Interviewer: The target is a homeodomain-like domain-containing protein from Hymenobacter, possibly just one domain of it: MVLTKSVHPDPGMEPLTREQQIEALRKNLTVADQEKICARHHIGRATYYRIIQAFDLKNKVMLDIVQLAEANKQAADQRAEQAAASLKKLL

The starting binder is a nanobody: QVQLQESGGGLVQAGGSLRLSCAASGRTYIPNEMGWFRQAPGTEREFVAAIILLIRLPYYADSVKGRFTISIDKAKNTVYLQMNSLKPEDTAVYYCAAGRNLLDPTTPKYWGQGTQVTVSS

Modelled complex:
Amino acid sequence: MVLTKSVHPDPGMEPLTREQQIEALRKNLTVADQEKICARHHIGRATYYRIIQAFDLKNKVMLDIVQLAEANKQAADQRAEQAAASLKKLL
Amino acid sequence: QVQLQESGGGLVQAGGSLRLSCAASGRTYIPNEMGWFRQAPGTEREFVAAIILLIRLPYYADSVKGRFTISIDKAKNTVYLQMNSLKPEDTAVYYCAAGRNLLDPTTPKYWGQGTQVTVSS
């Protein structure tokens, strides 16, 4: 599929497609996280995916999912930064 | 520690437009959300707009929805607020904010020093 480019954005300012947004969330969520969300909100796996596809931040389950993915991303970034700092000490 | 620097404020006629910029600096912290609050004299600071950085998803206060657009340049760590169809009621000091959840008052936030926007009738 050929996408029409926006008139305005520089690299790094382009909006994400919905599919790219969902992928960003999934990269930062594990199966254990999915099970935790489902148990917390008493929903099944199909409903979990349906909520992500709807992308409605007024939905409290969707907000919980996004916040968990954000927390995971921040933790991963902090570990990567610490690892880089430790490597520099060895050089 | 994140440092936030706003720019782009000024005086504009009602119906006009302004674009605010907020540059974030600091190597050790990437916030989950960045956004804008505003405060007019004699009022409490109120939420305007924010963007969830992981998914670049904007959200807005009802009073500005449809008129204001938030965007981000991730390469420059800079968030923009395009303000169109400005009204005298939009007159305020606009503050950039960064944090984990901007609408949760219990989470800590980093604040800029503010930029004045004045909309004359």
């Amino acid at each position: 599929m050929v996408l029409t480019k926006s008139v305005h954005p520089d690299p790094g300012m382009e909006p994400l497609t919905r599919e790219q947004q969902i992928e960003a969330l999934r990269k930062n969520l594990t199966v254990a996280d999915q099970e935790k969300i489902c148990a917390r909100h008493h929903i099944g796996r199909a409903t979990y995916y349906r909520i992500i596809q709807a992308f409605d931040l007024k939905n409290k389950v969707m907000l919980d999912i996004v916040q968990l993915a954000e927390a995971n991303k921040q933790a991963a970034d902090q570990r990567a930064e610490q690892a880089a700092a430790s490597l520099k000490k060895l050089l | 520690q994140v440092q936030l620097q706003e720019s782009g404020g000024g005086l504009v006629q009602a119906g006009g437009s302004l674009r605010l910029s907020c540059a974030a600096s600091g190597r050790t912290y990437i916030p989950n959300e960045m956004g804008w609050f505003r405060q007019a004299p004699g009022t409490e600071r109120e939420f305007v707009a924010a963007i969830i950085l992981l998914i670049r998803l904007p959200y807005y206060a009802d009073s500005v929805k449809g008129r204001f657009t938030i965007s981000i340049d991730k390469a420059k760590n800079t968030v923009y607020l395009q303000m169109n169809s400005l009204k005298p009621e939009d007159t305020a000091v606009y503050y950039c904010a960064a944090g984990r959840n901007l609408l949760d008052p219990t989470t800590p936030k980093y604040w800029g020093q503010g930029t004045q926007v004045t909309v004359s009738s």

Where is the site?

Designer: Numbering each chain sequentially, it covers the target's helical stretches 21–28 and 63–81, plus loop residues around 10–16 and 55–57. All structures and effects here are computed predictions, with no experimental confirmation. The starting nanobody has no reliable pose.

Interviewer: We begin in its CDR1, with I to T at position 30 and N to S at position 32. What happens?

Designer: The pair is predicted to boost binding, giving the current lead. A pose emerges, with S32 against the target's E70, and both S32 and the T30 backbone hydrogen-bonding to its Q74. Small polar residues may suit this polar surface, though neither swap is isolated.

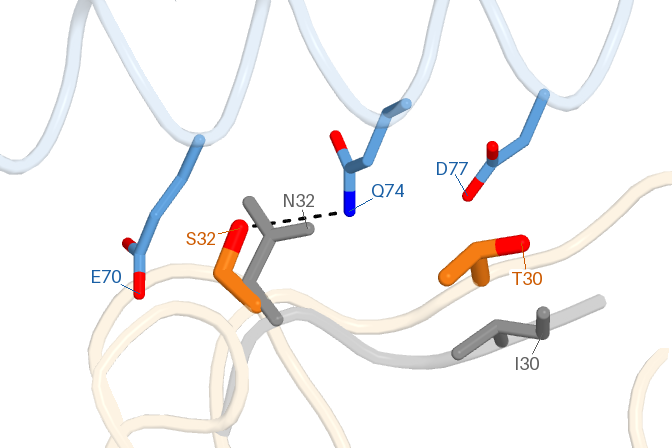
Positions 30 and 32 swapped near target E70, Q74 and D77, with old side chains gray, new ones orange and target residues blue. Each close-up shows one of several predicted models, with close polar atoms joined by dashes; the text follows the consensus of the predictions, so the two can differ.

Interviewer: Now S returns to N at position 32, with I to L at position 52, a CDR2 residue resting on the target's V66 and E70.

Designer: That is expected to hurt. The pose becomes uncertain, and either swap could be responsible.

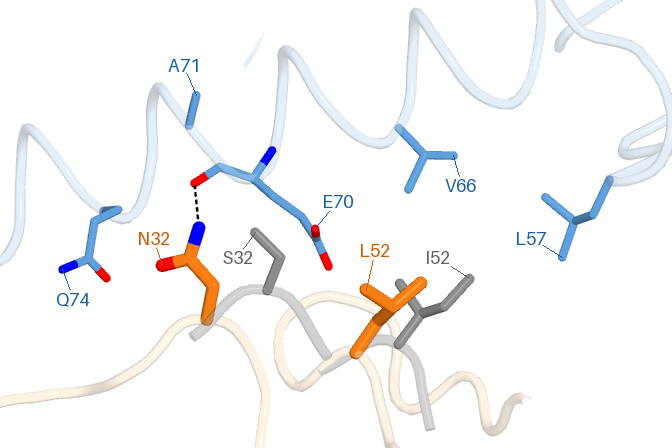
S to N at position 32 and I to L at position 52, near target V66, E70 and Q74.

Interviewer: What about S to N at position 32 with L to N at position 54? That leucine nestles among the target's A24, A69, E70 and K73.

Designer: A large predicted loss, with no dependable pose. A polar amide probably suits those alanines poorly, though position 32 changes too.

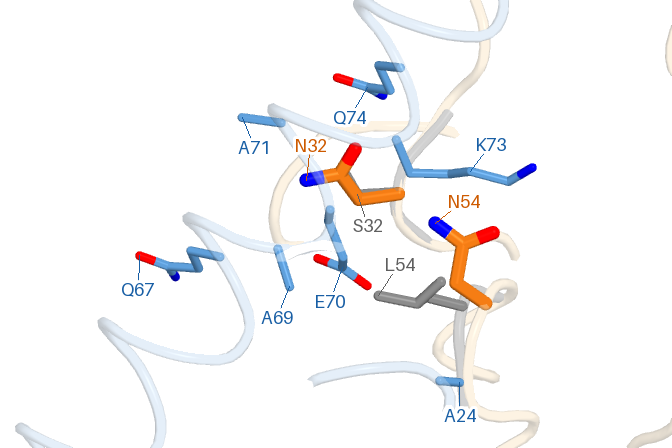
Asparagines at positions 32 and 54, laid onto the earlier pose near target A24, A69, E70 and Q74.

Interviewer: Take S to H at position 32 and R to M at position 56. The arginine lies against the target's L16 and hydrogen-bonds to its E14 backbone.

Designer: This candidate is inferior by the score and cannot be placed reliably. Histidine may crowd the spot serine occupies, and methionine cannot make arginine's bond, but their effects are inseparable.

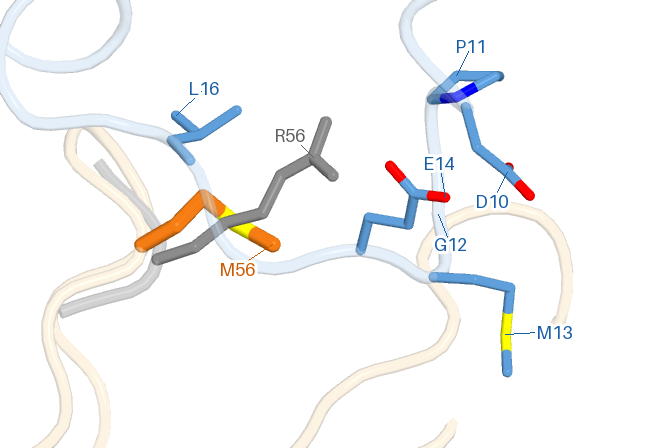
R to M at position 56, laid onto the earlier pose near target E14 and L16.

Interviewer: And I to T at position 55 with N to Y at position 101? I55 contacts the target's Q21, L25 and F55, bonding to Q21 through its backbone. N101, in CDR3, just brushes the target's Q67.

Designer: Together they are predicted to diminish binding sharply, and the pose is unresolved. Threonine may cover that greasy patch too poorly, or tyrosine may be too bulky.

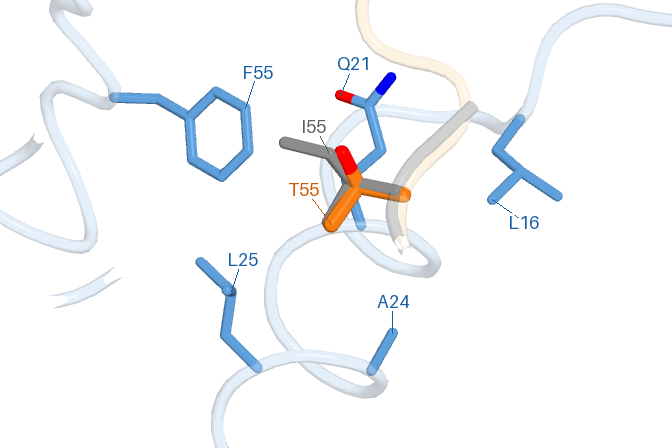
I to T at position 55, near target Q21, L25 and F55.

Interviewer: Suppose I to L at position 52 comes alone, beside the target's V66 and E70.

Designer: It is expected to be a weaker binder, without a trustworthy pose. The residues are isomers, so side-chain shape seems to matter here.

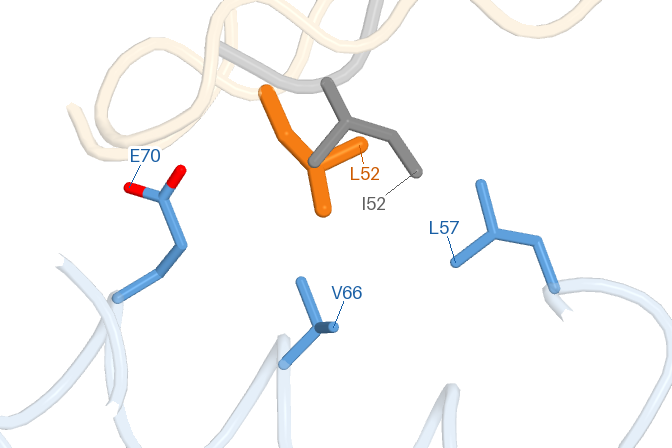
I to L at position 52, near target L57, V66 and E70.

Interviewer: And I to R at position 52, facing the same residues?

Designer: A large predicted gain, and this becomes the current lead. R52 keeps the contact with the target's V66 and forms a salt bridge with its E70. An unfavorable approach between the binder's E33 and that glutamate also disappears. Arginine probably fits because its hydrocarbon stem serves the valine while its positive tip serves the acid.

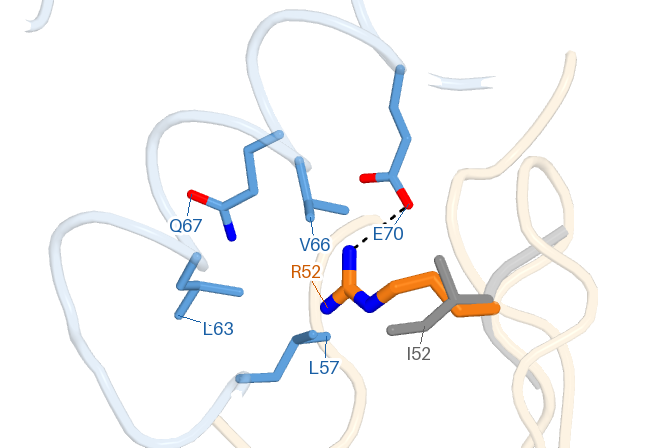
I to R at position 52, near target V66, Q67 and E70.

Interviewer: Back in CDR1, Y to P at position 29 replaces a tyrosine that grazes the target's Q74.

Designer: Predicted binding is about level, so tyrosine stays. Proline meets the target's Q74 and Q78, and the binder's S32 regains a hydrogen bond to Q74, yet these contacts bring no clear benefit.

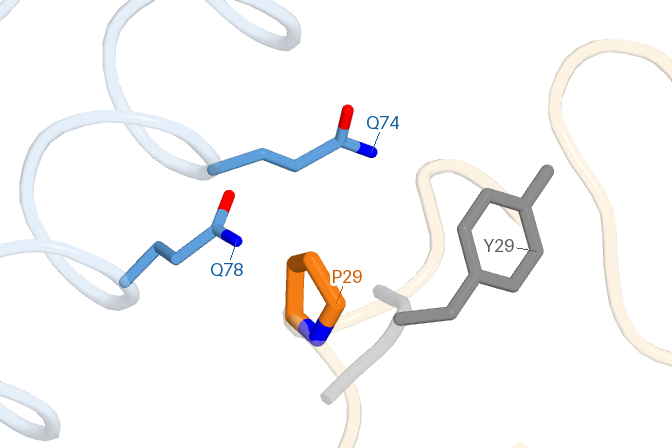
Y to P at position 29, near target Q74 and Q78.

Interviewer: Consider R to H at position 52 with R to G at position 56. R52 bridges to the target's E70, while R56 touches its L16 and bonds to its G12 and E14 backbones.

Designer: That is expected to hurt badly, and no clear pose remains. Histidine, shorter and mostly neutral, probably cannot sustain the bridge, while glycine offers no side chain. Either could contribute.

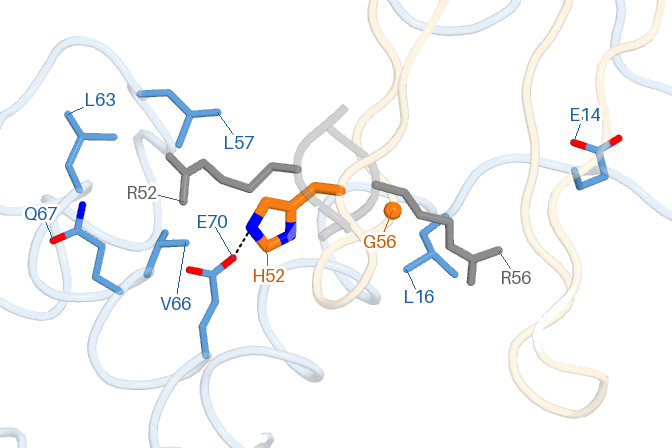
R to H at position 52 and R to G at position 56, near target E14, L16, V66 and E70.

Interviewer: How about R to K at position 27, a CDR1 residue at the fringe of the target's E81?

Designer: The score is essentially unchanged, and arginine is kept. Lysine offers the same charge and equally faint contact.

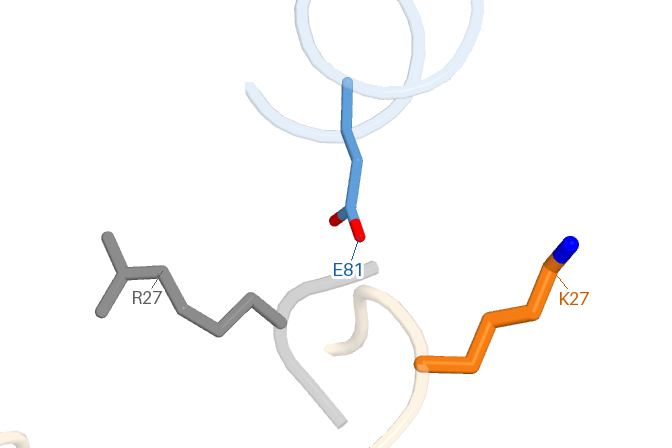
R to K at position 27 near target E81, with the old binder laid onto the new pose.

Interviewer: Then T to Q at position 30, where threonine now only skims the target's Q74 and D77?

Designer: It is expected to be neutral, so threonine remains. The longer glutamine settles against D77, apparently adding little.

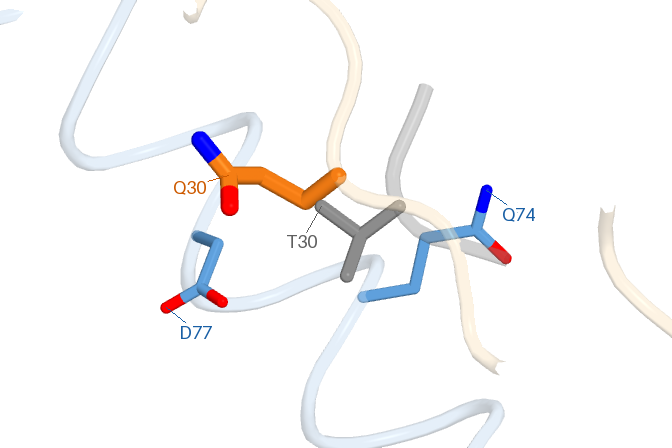
T to Q at position 30, near target Q74 and D77.

Interviewer: Next come P to V at position 31, which has no consistent target contact, and R to Q at position 56, which holds the target's G12, E14 and L16.

Designer: This candidate is superior by the score and becomes the current lead. V31 makes no lasting contact either, and Q56 keeps only L16. However, the binder's Y29 now lies along the target's D77 and Q78 and hydrogen-bonds to E81, while the binder's S32, L54 and I55 each give up some contact. Removing proline might let CDR1 resettle, but neither swap can take sole credit.

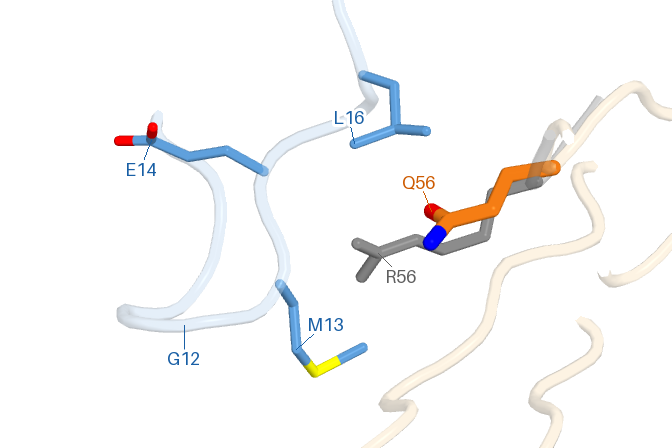
R to Q at position 56, near target G12, E14 and L16.

Interviewer: What of R to L at position 27 and S to T at position 32? R27 now forms a salt bridge with the target's E81, and S32 lightly touches its E70.

Designer: The result is expected to be a much weaker binder. T32 gains a hydrogen bond to E70, but L27 cannot bridge to E81, and the binder's Y29 lets go of the target's D77 and E81. Losing that acidic patch may explain it, although threonine could share the blame.

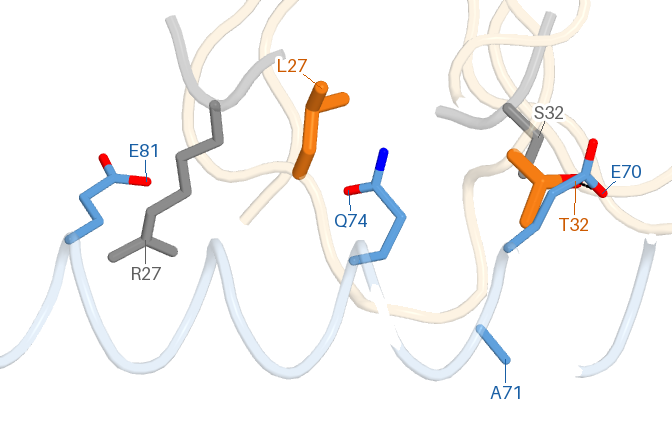
R to L at position 27 and S to T at position 32, near target E70, Q74 and E81.

Interviewer: Take R to L at position 52, the partner of the target's V66 and E70, with I to L at position 55, which touches its Q21, L25, F55, L57 and V66.

Designer: Predicted binding falls steeply. L55 preserves most of isoleucine's contacts, whereas L52 hardly reaches V66 or E70. The missing salt bridge is the likelier cause, though the swaps come together.

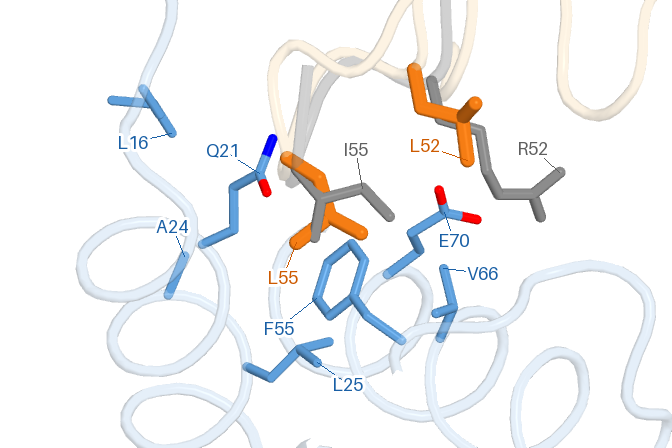
Leucines at positions 52 and 55, near target L25, F55, V66 and E70.

Interviewer: In CDR3, R to N at position 100 replaces an arginine with no stable target contact.

Designer: That is expected to help, and it becomes the current lead. N100 hydrogen-bonds to the target's Q74, a natural pairing of amides. The binder's S32, L54 and I55 recover contacts with the target's E70, A24 and Q21 respectively, though I55 leaves the target's L57. The shorter side chain may let the loops seat more closely.

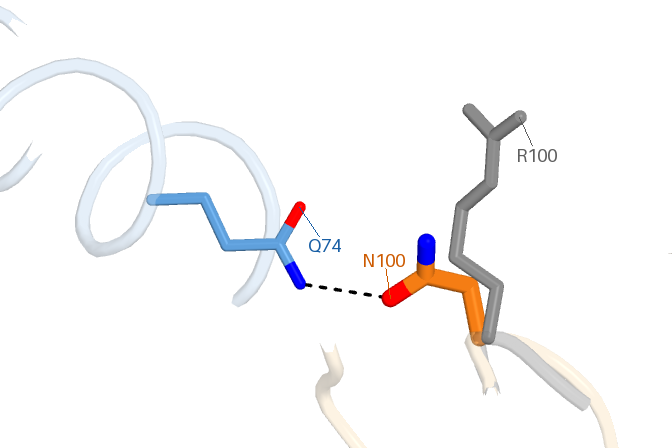
R to N at position 100, near target Q74.

Interviewer: And L to W at position 54, among the target's A24, A69, E70 and K73, with N to Y at position 101, at the edge of its Q67?

Designer: They are predicted to diminish binding greatly. W54 additionally reaches the target's L25, and Y101 meets its L63 and bonds to its L57 backbone. But the pose shifts, breaking the binder's R27 salt bridge and Y29 hydrogen bond to the target's E81. One or both rings probably force that move.

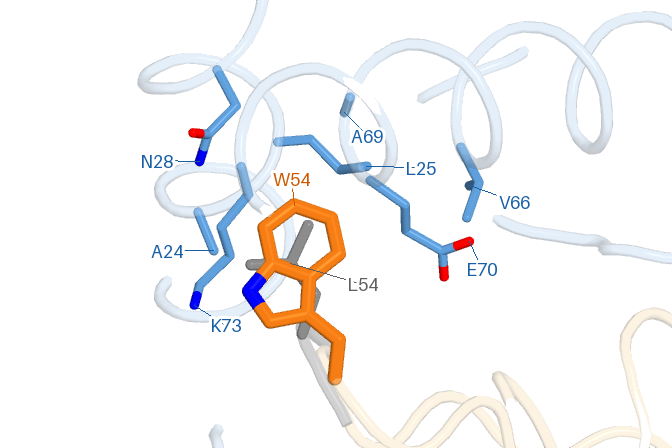
L to W at position 54, near target A24, L25, A69 and K73.

Interviewer: Which design is best overall?

Designer: The one carrying T30, V31, S32, R52, Q56 and N100. It is far superior to the start by the score, with a confidently predicted interface: QVQLQESGGGLVQAGGSLRLSCAASGRTYTVSEMGWFRQAPGTEREFVAAIRLLIQLPYYADSVKGRFTISIDKAKNTVYLQMNSLKPEDTAVYYCAAGNNLLDPTTPKYWGQGTQVTVSS

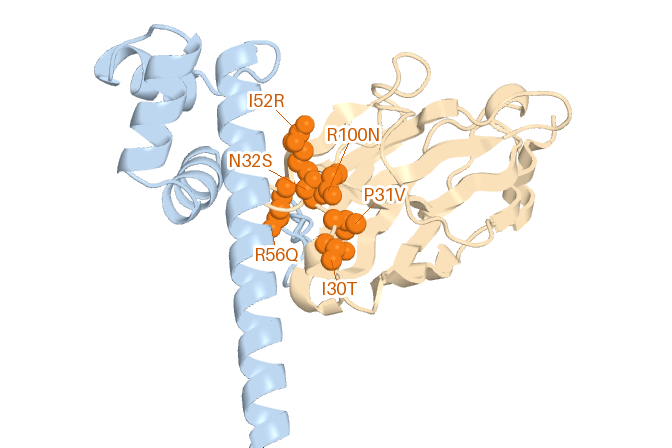
The final complex, with the target pale blue, the binder pale orange and side chains that differ from the start as orange spheres.

Interviewer: So what does this target want?

Designer: The predictions favor a hydrophobic center flanked by polar partners. The binder's L54 and I55 supply medium-sized aliphatic side chains for the target's A24, L25, F55, V66 and A69, with the binder's L57 alongside. The clearest preference is arginine at position 52, spanning the target's V66 and E70.

Around that center, they favor the binder's R27 and Y29 against the target's E81, a small serine at position 32, and asparagine at position 100 for the target's Q74. The binder's Q56 covers the target's L16, and its framework residues D73 and Y80 rest on the target's M13.

They disfavor leucine at position 52. On evidence from paired swaps only, they also discourage polar residues at positions 54 and 55, large rings at 54 and 101, larger side chains at 32, and losing the charge at 27. Extra contacts alone do not ensure a predicted gain, especially when existing ones break.